# A Nanobody Against a Helix-Turn-Helix Domain, Round by Round

The target is an HTH cro/C1-type domain-containing protein from the Terrabacteria group, and the sequence shown may be only one domain of it. Domains of this family typically bind DNA.

Target sequence: MRKWLADLREEAGYSQQALADRIMISRSHLSSIEVGTRDPSVDTAKSISSALGFQWTLFFEDNGRISSRKTTA

The site discussed here combines helices and loops. The helical part offers the target's W4, D7, L8, E10, E11, A12, L52, T57 and L58; the loops add G53, F54, Q55, E61 and N63. It is a mixed surface, with greasy patches beside several acidic side chains.

The binder is a nanobody, a single antibody domain that reaches its target mainly through three loops, CDR1 to CDR3. Residues are numbered sequentially along each chain.

Starting binder sequence: QVQLQESGGGLVQPGGSLRLSCAASGFTSSIKVMRWYRQAPGEEREFVAFILSSSGLINYADSVKGRFTISRDNGKNTLYLQMNSLKPEDTAVYFCVAQRRGYPDSWGQGTQVTVSS

This is the structural model for those sequences.
């Protein structure tokens, strides 16, 4: 799960639907990226990062992939 | 509300180092994201780095990665930016920004960094 992404989206004042609309992807697509079941394309990563104010390469760095390593229940 | 005060700017030679500080006061426990931005004369404001309060996750702009280090002091509500290997292109006013859900972003007044021989 990319909790950092959900945190940044919420701090910027976006619902999933609102951000998805702004970057022109489906809400379900954005949800999958946030949950970590789908990696964004470079173009999608750039769109999200531009909207939220961070470097798109975070999606592909170990720090930005930490949430995709599920905390064991 | 949150108040931010930057310090540590100044004049430095290329290749030099500076450490910026941002002291936060007020309702600091509500801060979720802290950021550094910079703005050079005649340019748009540029993202430099952020740190998330919840996880400590850190991100840098490509232009500063490997040279700048963002950090914070948990007990002192202070955000830091260690700037190494400074270049003339790093010359700008540096702003500390605190983001809280449901409130306008809080901005410091900025601190000038000038890299010049």
């Amino acid at each position: 799960m990319r909790k950092w992404l959900a945190d940044l989206r919420e701090e910027a004042g976006y619902s999933q639907q609102a951000l998805a609309d702004r970057i022109m992807i489906s809400r379900s697509h954005l949800s999958s990226i946030e949950v970590g079941t789908r990696d964004p394309s470079v173009d999608t990563a750039k769109s999200i990062s531009s909207a939220l104010g961070f470097q798109w390469t975070l999606f592909f760095e170990d720090n930005g992939r930490i949430s995709s390593r599920k905390t064991t229940a | 509300q949150v108040q931010l005060q930057e310090s540590g700017g100044g004049l430095v030679q290329p290749g030099g180092s500076l450490r910026l500080s941002c002291a936060a006061s007020g309702f600091t426990s509500s801060i979720k994201v802290m950021r550094w931005y910079r703005q050079a004369p005649g340019e748009e404001r540029e993202f430099v780095a952020f740190i998330l309060s919840s996880s400590g996750l850190i991100n840098y702009a490509d232009s500063v990665k490997g040279r700048f280090t963002i950090s914070r002091d948990n007990g002192k509500n202070t955000l830091y930016l260690q700037m190494n290997s400074l270049k003339p292109e790093d010359t700008a006013v540096y702003f500390c920004v605190a983001q809280r859900r449901g409130y306008p972003d809080s901005w410091g007044q900025g601190t000038q960094v000038t890299v010049s021989s």

Nothing here was tested at the bench: the structures and the effects on binding are all model predictions. Each round's change was made on the baseline, meaning the best design so far.

## Round 1: I58G

I58 sat in CDR2 of the binder. The model gave no reliable placement of the starting design on the target, so its contacts could not be named. The change replaced a greasy, branched side chain with glycine, which has none.

Predicted affinity decreased, and the baseline kept I58. The variant's placement was just as unclear, so contacts did not explain the result. Lost greasy surface is one possible reason.

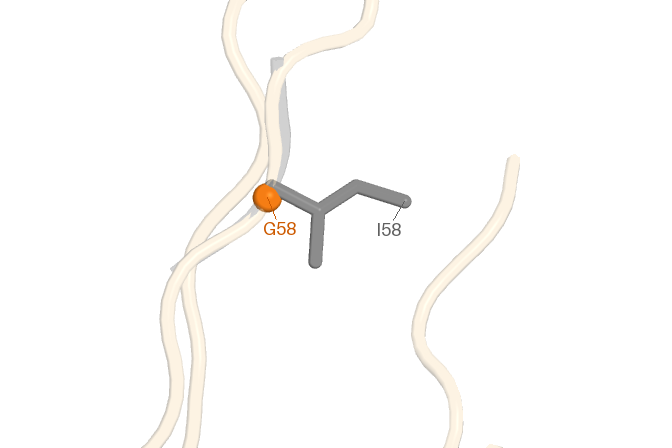
Close-up of I58G, with the old side chain in gray, the new one in orange and the target in blue; no target residue is close enough to be drawn. Here and below, any dashes link polar atoms that lie close in one sampled model; the discussion ignores those that don't recur across predictions.

## Round 2: L52V

L52 of the binder, also in CDR2, still had no dependable contacts to report. Valine is greasy too, but smaller.

The modelled interaction got weaker, and L52 stayed. The pose remained uncertain; the shorter side chain may simply have covered less greasy surface.

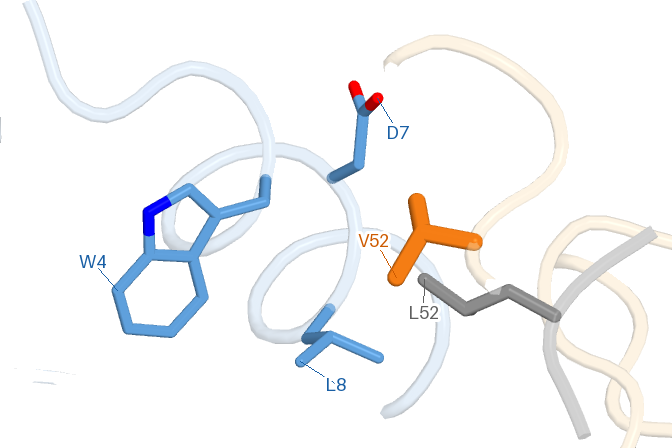
Close-up of L52V, with the target's W4, D7 and L8 drawn.

## Round 3: N59V

The next change was again in CDR2. N59 carried a polar amide, and its partners on the target could not be read from the starting model. Valine is similar in bulk but cannot hydrogen-bond through its side chain.

Predicted affinity went down, so the baseline was unchanged. No trustworthy contacts emerged for V59, though the loss of polarity is a plausible cause.

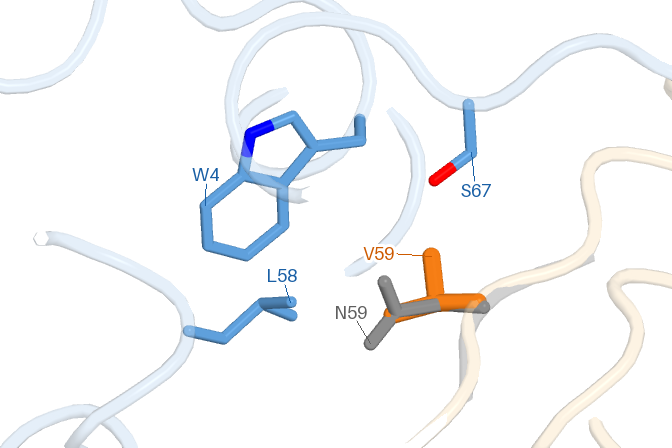
Close-up of N59V, the old binder laid onto the new pose, with the target's W4, L58 and S67 drawn.

## Round 4: R101M

R101 sat in CDR3 and carried a positive charge. Its contacts were unresolved as well. Methionine is also long and flexible, but it is uncharged.

The model expected weaker binding, and R101 was retained. With no clear pose, the reason stayed open, but losing a positive charge near an acidic surface could well have hurt.

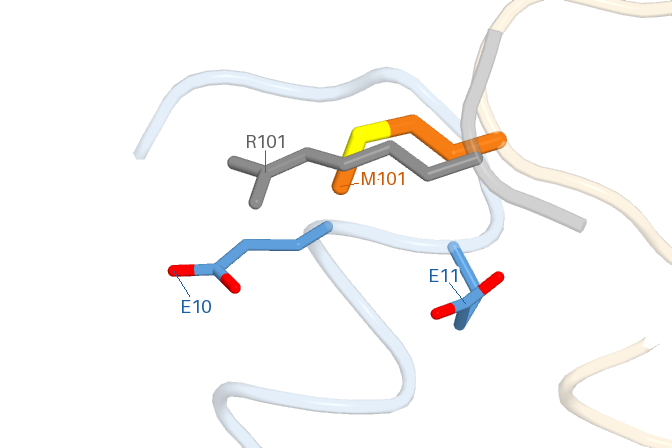
Close-up of R101M, with the target's E10 and E11 drawn.

## Round 5: V33A

V33 belonged to CDR1, and the starting model gave no firm account of what it touched. Alanine kept the position nonpolar but made it smaller.

The predicted interaction weakened, and V33 remained in the baseline. The contacts were still unreadable; reduced greasy surface is the simplest guess.

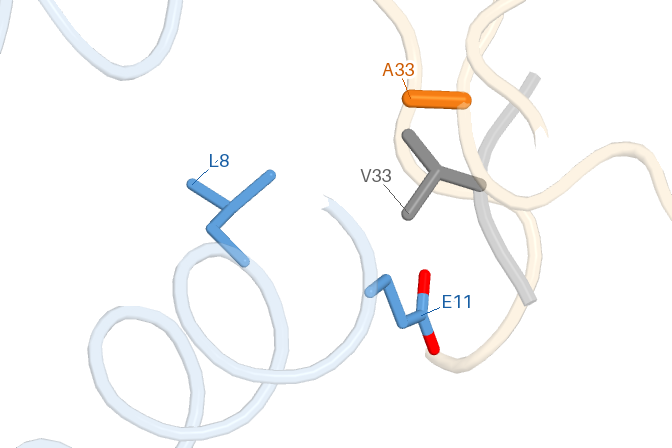
Close-up of V33A, with the target's L8 and E11 drawn.

## Round 6: R101Y

This round returned to R101 in CDR3, whose contacts were still undefined. Tyrosine brought an aromatic ring with a polar end, but no positive charge.

Predicted affinity decreased here too, and the arginine stayed. The pose offered no explanation. Methionine and tyrosine differ in shape but both lack arginine's charge, which may be what mattered.

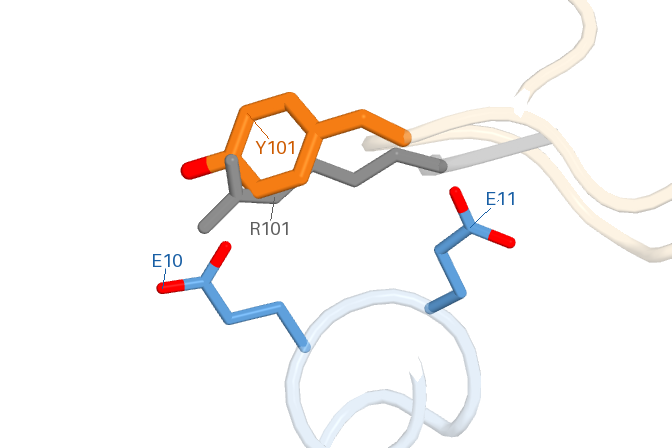
Close-up of R101Y, with the target's E10 and E11 drawn.

## Round 7: D105R

D105, in CDR3, was negatively charged, and its place against the target was unclear. Arginine reversed the charge and added length.

Predicted affinity increased, and R105 entered the baseline. The model now gave a readable contact: the R105 side chain hydrogen-bonded to the backbone of the target's L52. A positive charge also probably suited this acidic site better than a negative one.

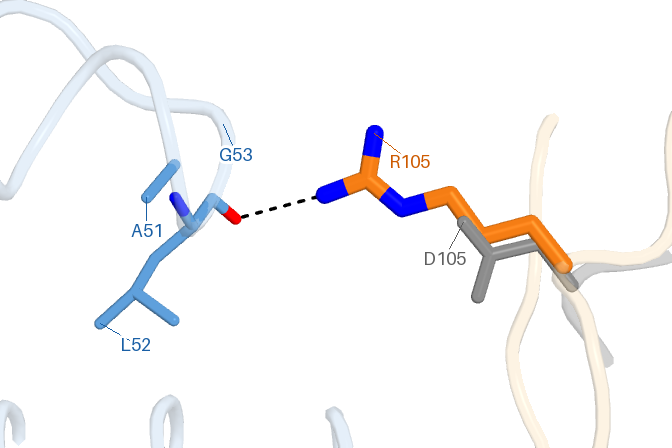
Close-up of D105R, the old binder laid onto the new pose, with the target's A51, L52 and G53 drawn.

## Round 8: F50M

With R105 in place, the baseline's contacts could be described. F50, in CDR2, lay against the target's L8, F54 and L58. The change swapped its rigid aromatic ring for methionine's flexible, greasy chain.

The modelled interaction got stronger, and M50 was carried forward. M50 kept contact with the target's L8 and F54 but not L58, while the binder's R35 now rested against the target's G53. Methionine's flexibility may have allowed a better fit without giving up greasy contact.

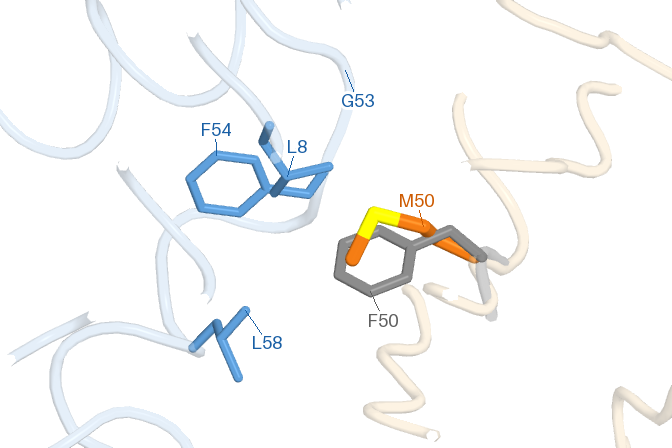
Close-up of F50M, with the target's L8, G53, F54 and L58 drawn.

## Round 9: L57D

L57 of the binder, in CDR2, nestled against the target's W4, L58 and N63. Aspartate put a negative charge where a greasy side chain had been.

Predicted affinity fell sharply, and L57 stayed. The model no longer placed the residue reliably, so no new contacts could be named. A charged side chain was probably a poor substitute beside W4 and L58.

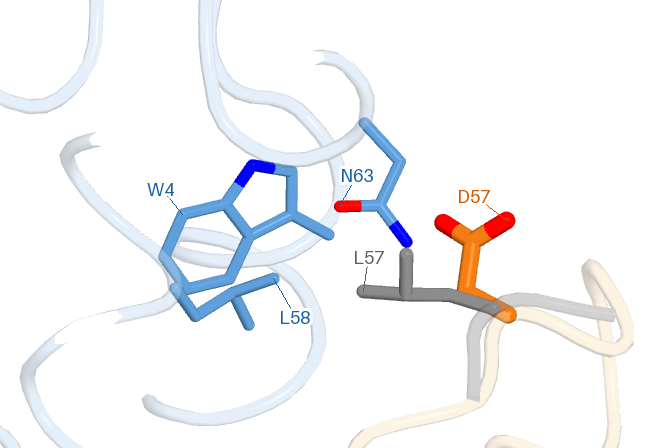
Close-up of L57D, the variant laid onto the earlier design's pose, with the target's W4, L58 and N63 drawn.

## Round 10: V33I

V33 came up again, now with visible contacts: from CDR1, it touched the target's L8 and E11. Isoleucine is equally greasy and slightly larger.

The model predicted weaker binding, and V33 held its place. I33 touched the same target residues, so the contact list did not account for the loss. Since the smaller alanine had also done worse, valine's size may have been a good compromise.

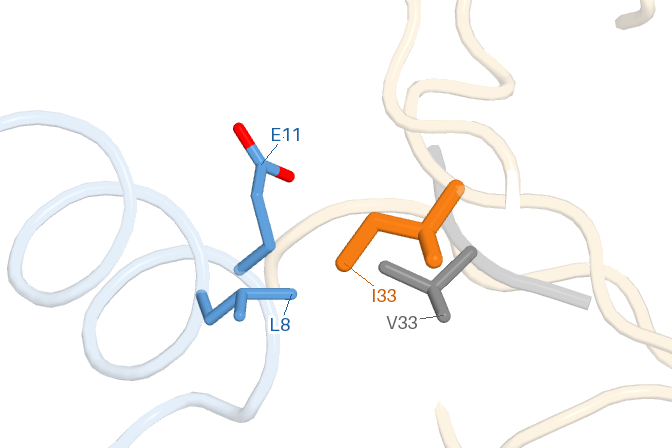
Close-up of V33I, with the target's L8 and E11 drawn.

## Round 11: S30R

S30, in CDR1, made only marginal contact with the target's E11. Arginine offered a long, positively charged side chain in its place.

Predicted affinity was essentially unchanged, and S30 was kept. R30 found no lasting partner on the target. A suitable charge probably counts for little if it does not settle against anything.

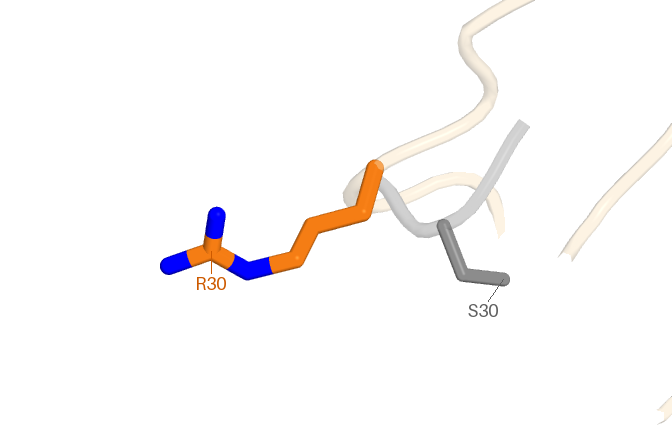
Close-up of S30R; no target residue is close enough to be drawn.

## Round 12: Q99G

Q99, in CDR3, leaned on the target's E11 and A12. Glycine removed the side chain altogether.

Predicted affinity increased greatly, and G99 joined the baseline. G99 itself only grazed E11, and the binder's K32 lost its contact there. Meanwhile, the binder's R35 and R105 both formed salt bridges with E11. Removing the bulk of Q99 may have made room for those arginines.

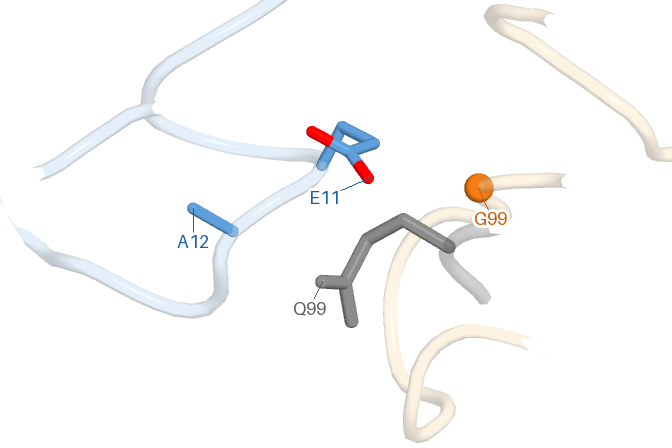
Close-up of Q99G, with the target's E11 and A12 drawn.

## Round 13: S54R

S54, in CDR2, just reached the target's D7. The change to arginine introduced a positive charge beside that acidic residue.

The modelled interaction held about level, and the baseline kept S54. R54 did form a salt bridge with D7, but it also sat near the target's positively charged K3, and the binder's R101 lost its salt bridge with E10. The gain may have been offset by these costs.

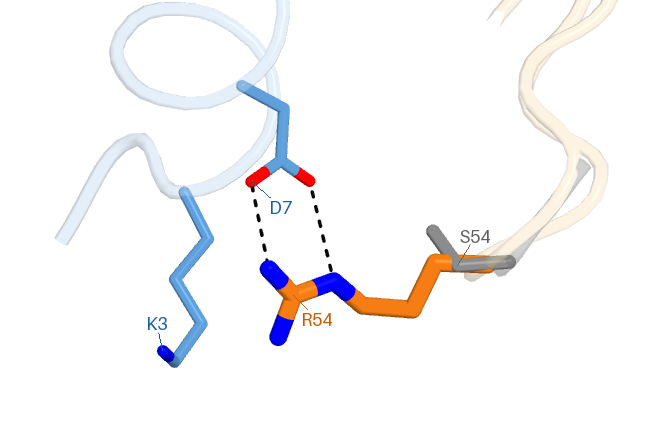
Close-up of S54R, with the target's K3 and D7 drawn.

## Round 14: T28V

T28, in CDR1, had no stable contact with the target. Valine replaced its polar hydroxyl with a greasy group.

There was no meaningful shift in predicted affinity, and T28 remained. V28 made no stable contact either, which fits the flat result. The salt bridge from R101 to the target's E10 was again missing, and the contacts did not show why.

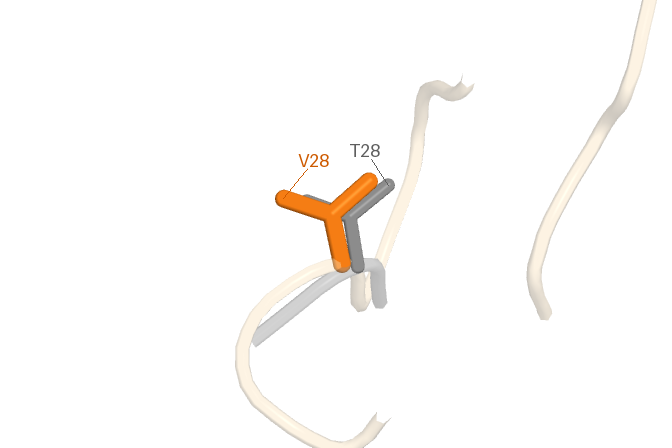
Close-up of T28V; no target residue is close enough to be drawn.

## Round 15: L57I

L57 still rested against the target's W4, L58 and N63. Isoleucine has the same number of carbons, but branches differently.

Predicted affinity stayed about the same, so L57 was kept. I57 touched the same target residues, although R101 no longer bridged to E10. Similar size and greasiness probably made the two side chains nearly interchangeable.

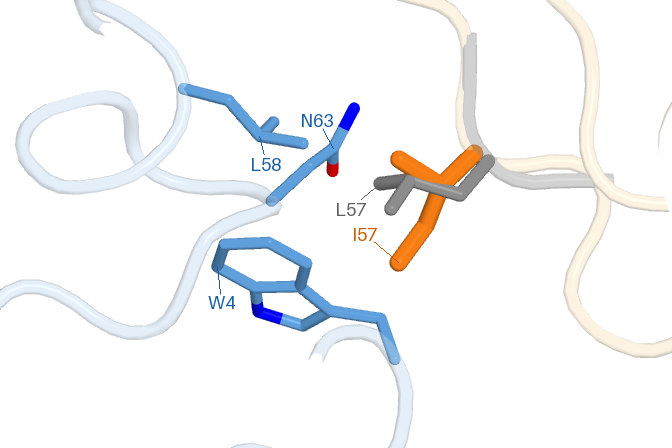
Close-up of L57I, with the target's W4, L58 and N63 drawn.

## Round 16: R35H

R35, in CDR1, formed a salt bridge with the target's E11, and its side chain hydrogen-bonded to the backbone of L52 and G53. Histidine is shorter and less reliably charged.

The modelled interaction became far weaker, and R35 stayed. H35 kept the backbone hydrogen bonds and rested on G53, but the bridge to E11 was gone. The binder's M50, L52 and N59 also lost contacts with the target's F54, L8 and Q55, respectively, while R105 gained one with A12. Losing the firm charge pairing was a likely contributor.

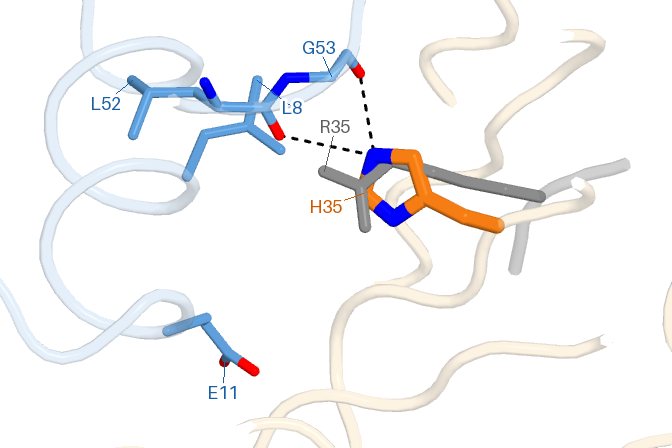
Close-up of R35H, with the target's L8, E11, L52 and G53 drawn.

## Round 17: R35F

The same arginine, with the same contacts, was next changed to phenylalanine, which is aromatic and uncharged.

Predicted affinity again dropped steeply, and R35 was retained. F35 made only slight contact with the target's G53. The binder's Y37 picked up a hydrogen bond to the backbone of G53, and R105 lay against E11, but these did not make up the loss. As with histidine, the missing salt bridge from position 35 was a likely reason.

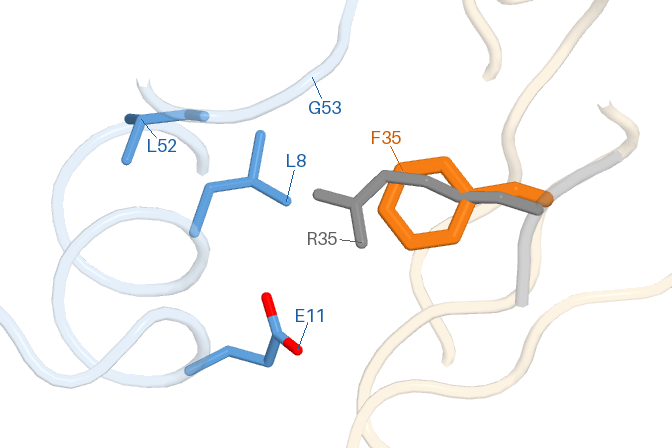
Close-up of R35F, with the target's L8, E11, L52 and G53 drawn.

## Round 18: G99N

G99 sat in CDR3 with only a glancing contact to the target's E11. Asparagine restored a side chain, polar and a little shorter than the original glutamine.

The model predicted much weaker binding, and G99 stayed. N99 hydrogen-bonded to both the backbone and the side chain of E11, so the listed contacts alone would not have suggested the drop. Added bulk in a tight spot may have outweighed them, in line with the earlier gain from removing Q99.

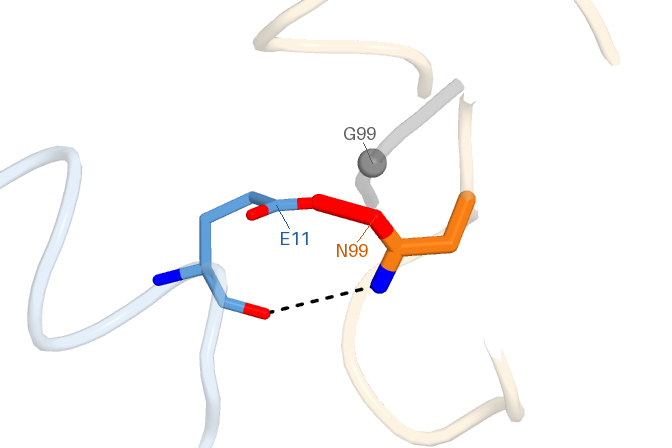
Close-up of G99N, with the target's E11 drawn.

## Round 19: L57N

L57, still touching the target's W4, L58 and N63, was changed to asparagine, which is polar but uncharged.

Predicted affinity decreased, and L57 was kept. N57 held on to W4 but lost L58 and N63. A polar side chain was probably a weaker match for this greasy patch.

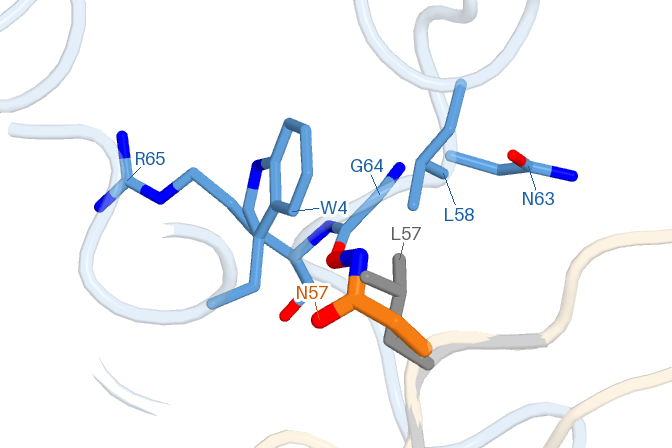
Close-up of L57N, the old binder laid onto the new pose, with the target's W4, L58, N63, G64 and R65 drawn.

## Where the baseline ended

The best design was the one reached in round 12: the starting nanobody plus F50M + Q99G + D105R. Its predicted affinity was far higher than the start's, and the model placed it on the target with confidence.

Final binder sequence: QVQLQESGGGLVQPGGSLRLSCAASGFTSSIKVMRWYRQAPGEEREFVAMILSSSGLINYADSVKGRFTISRDNGKNTLYLQMNSLKPEDTAVYFCVAGRRGYPRSWGQGTQVTVSS

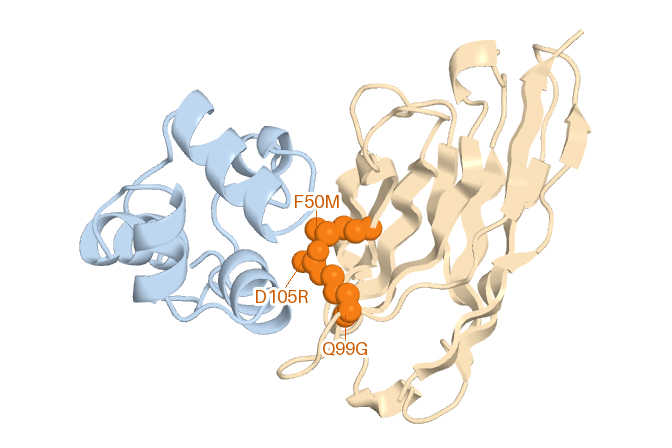
The whole final complex, with the target in pale blue, the binder in pale orange and the side chains that differ from the start as orange spheres.

## What this target wants from a binder

The predictions favor a positive charge aimed at the target's E11. R35 was the best-supported position: histidine and phenylalanine both cost a great deal. R105 also bridged to E11 and bonded to the backbone of L52, and was favored over aspartate. R101 faced E10, and losing its charge looked unfavorable, but those trials came before the pose was clear, and the bridge itself came and went without much predicted effect.

Around W4, L8, F54 and L58, the predictions favor greasy side chains. Position 57 suited leucine or isoleucine, while asparagine was worse and aspartate far worse. Methionine was preferred to phenylalanine at 50, leucine to valine at 52, and valine to either alanine or isoleucine at 33. At 59, asparagine outdid valine; in the final model, it hydrogen-bonded to the backbone of Q55.

The framework helped as well: F47 covered G53, F54 and Q55, and K65 bridged to E61, though neither was varied.

The things to avoid, as far as the predictions go, are a side chain such as glutamine or asparagine at 99, where glycine was strongly favored, polar or acidic groups against W4 and L58, and the loss of the arginine at 35. Extra charge at the edge, as at 30 or 54, brought no predicted benefit.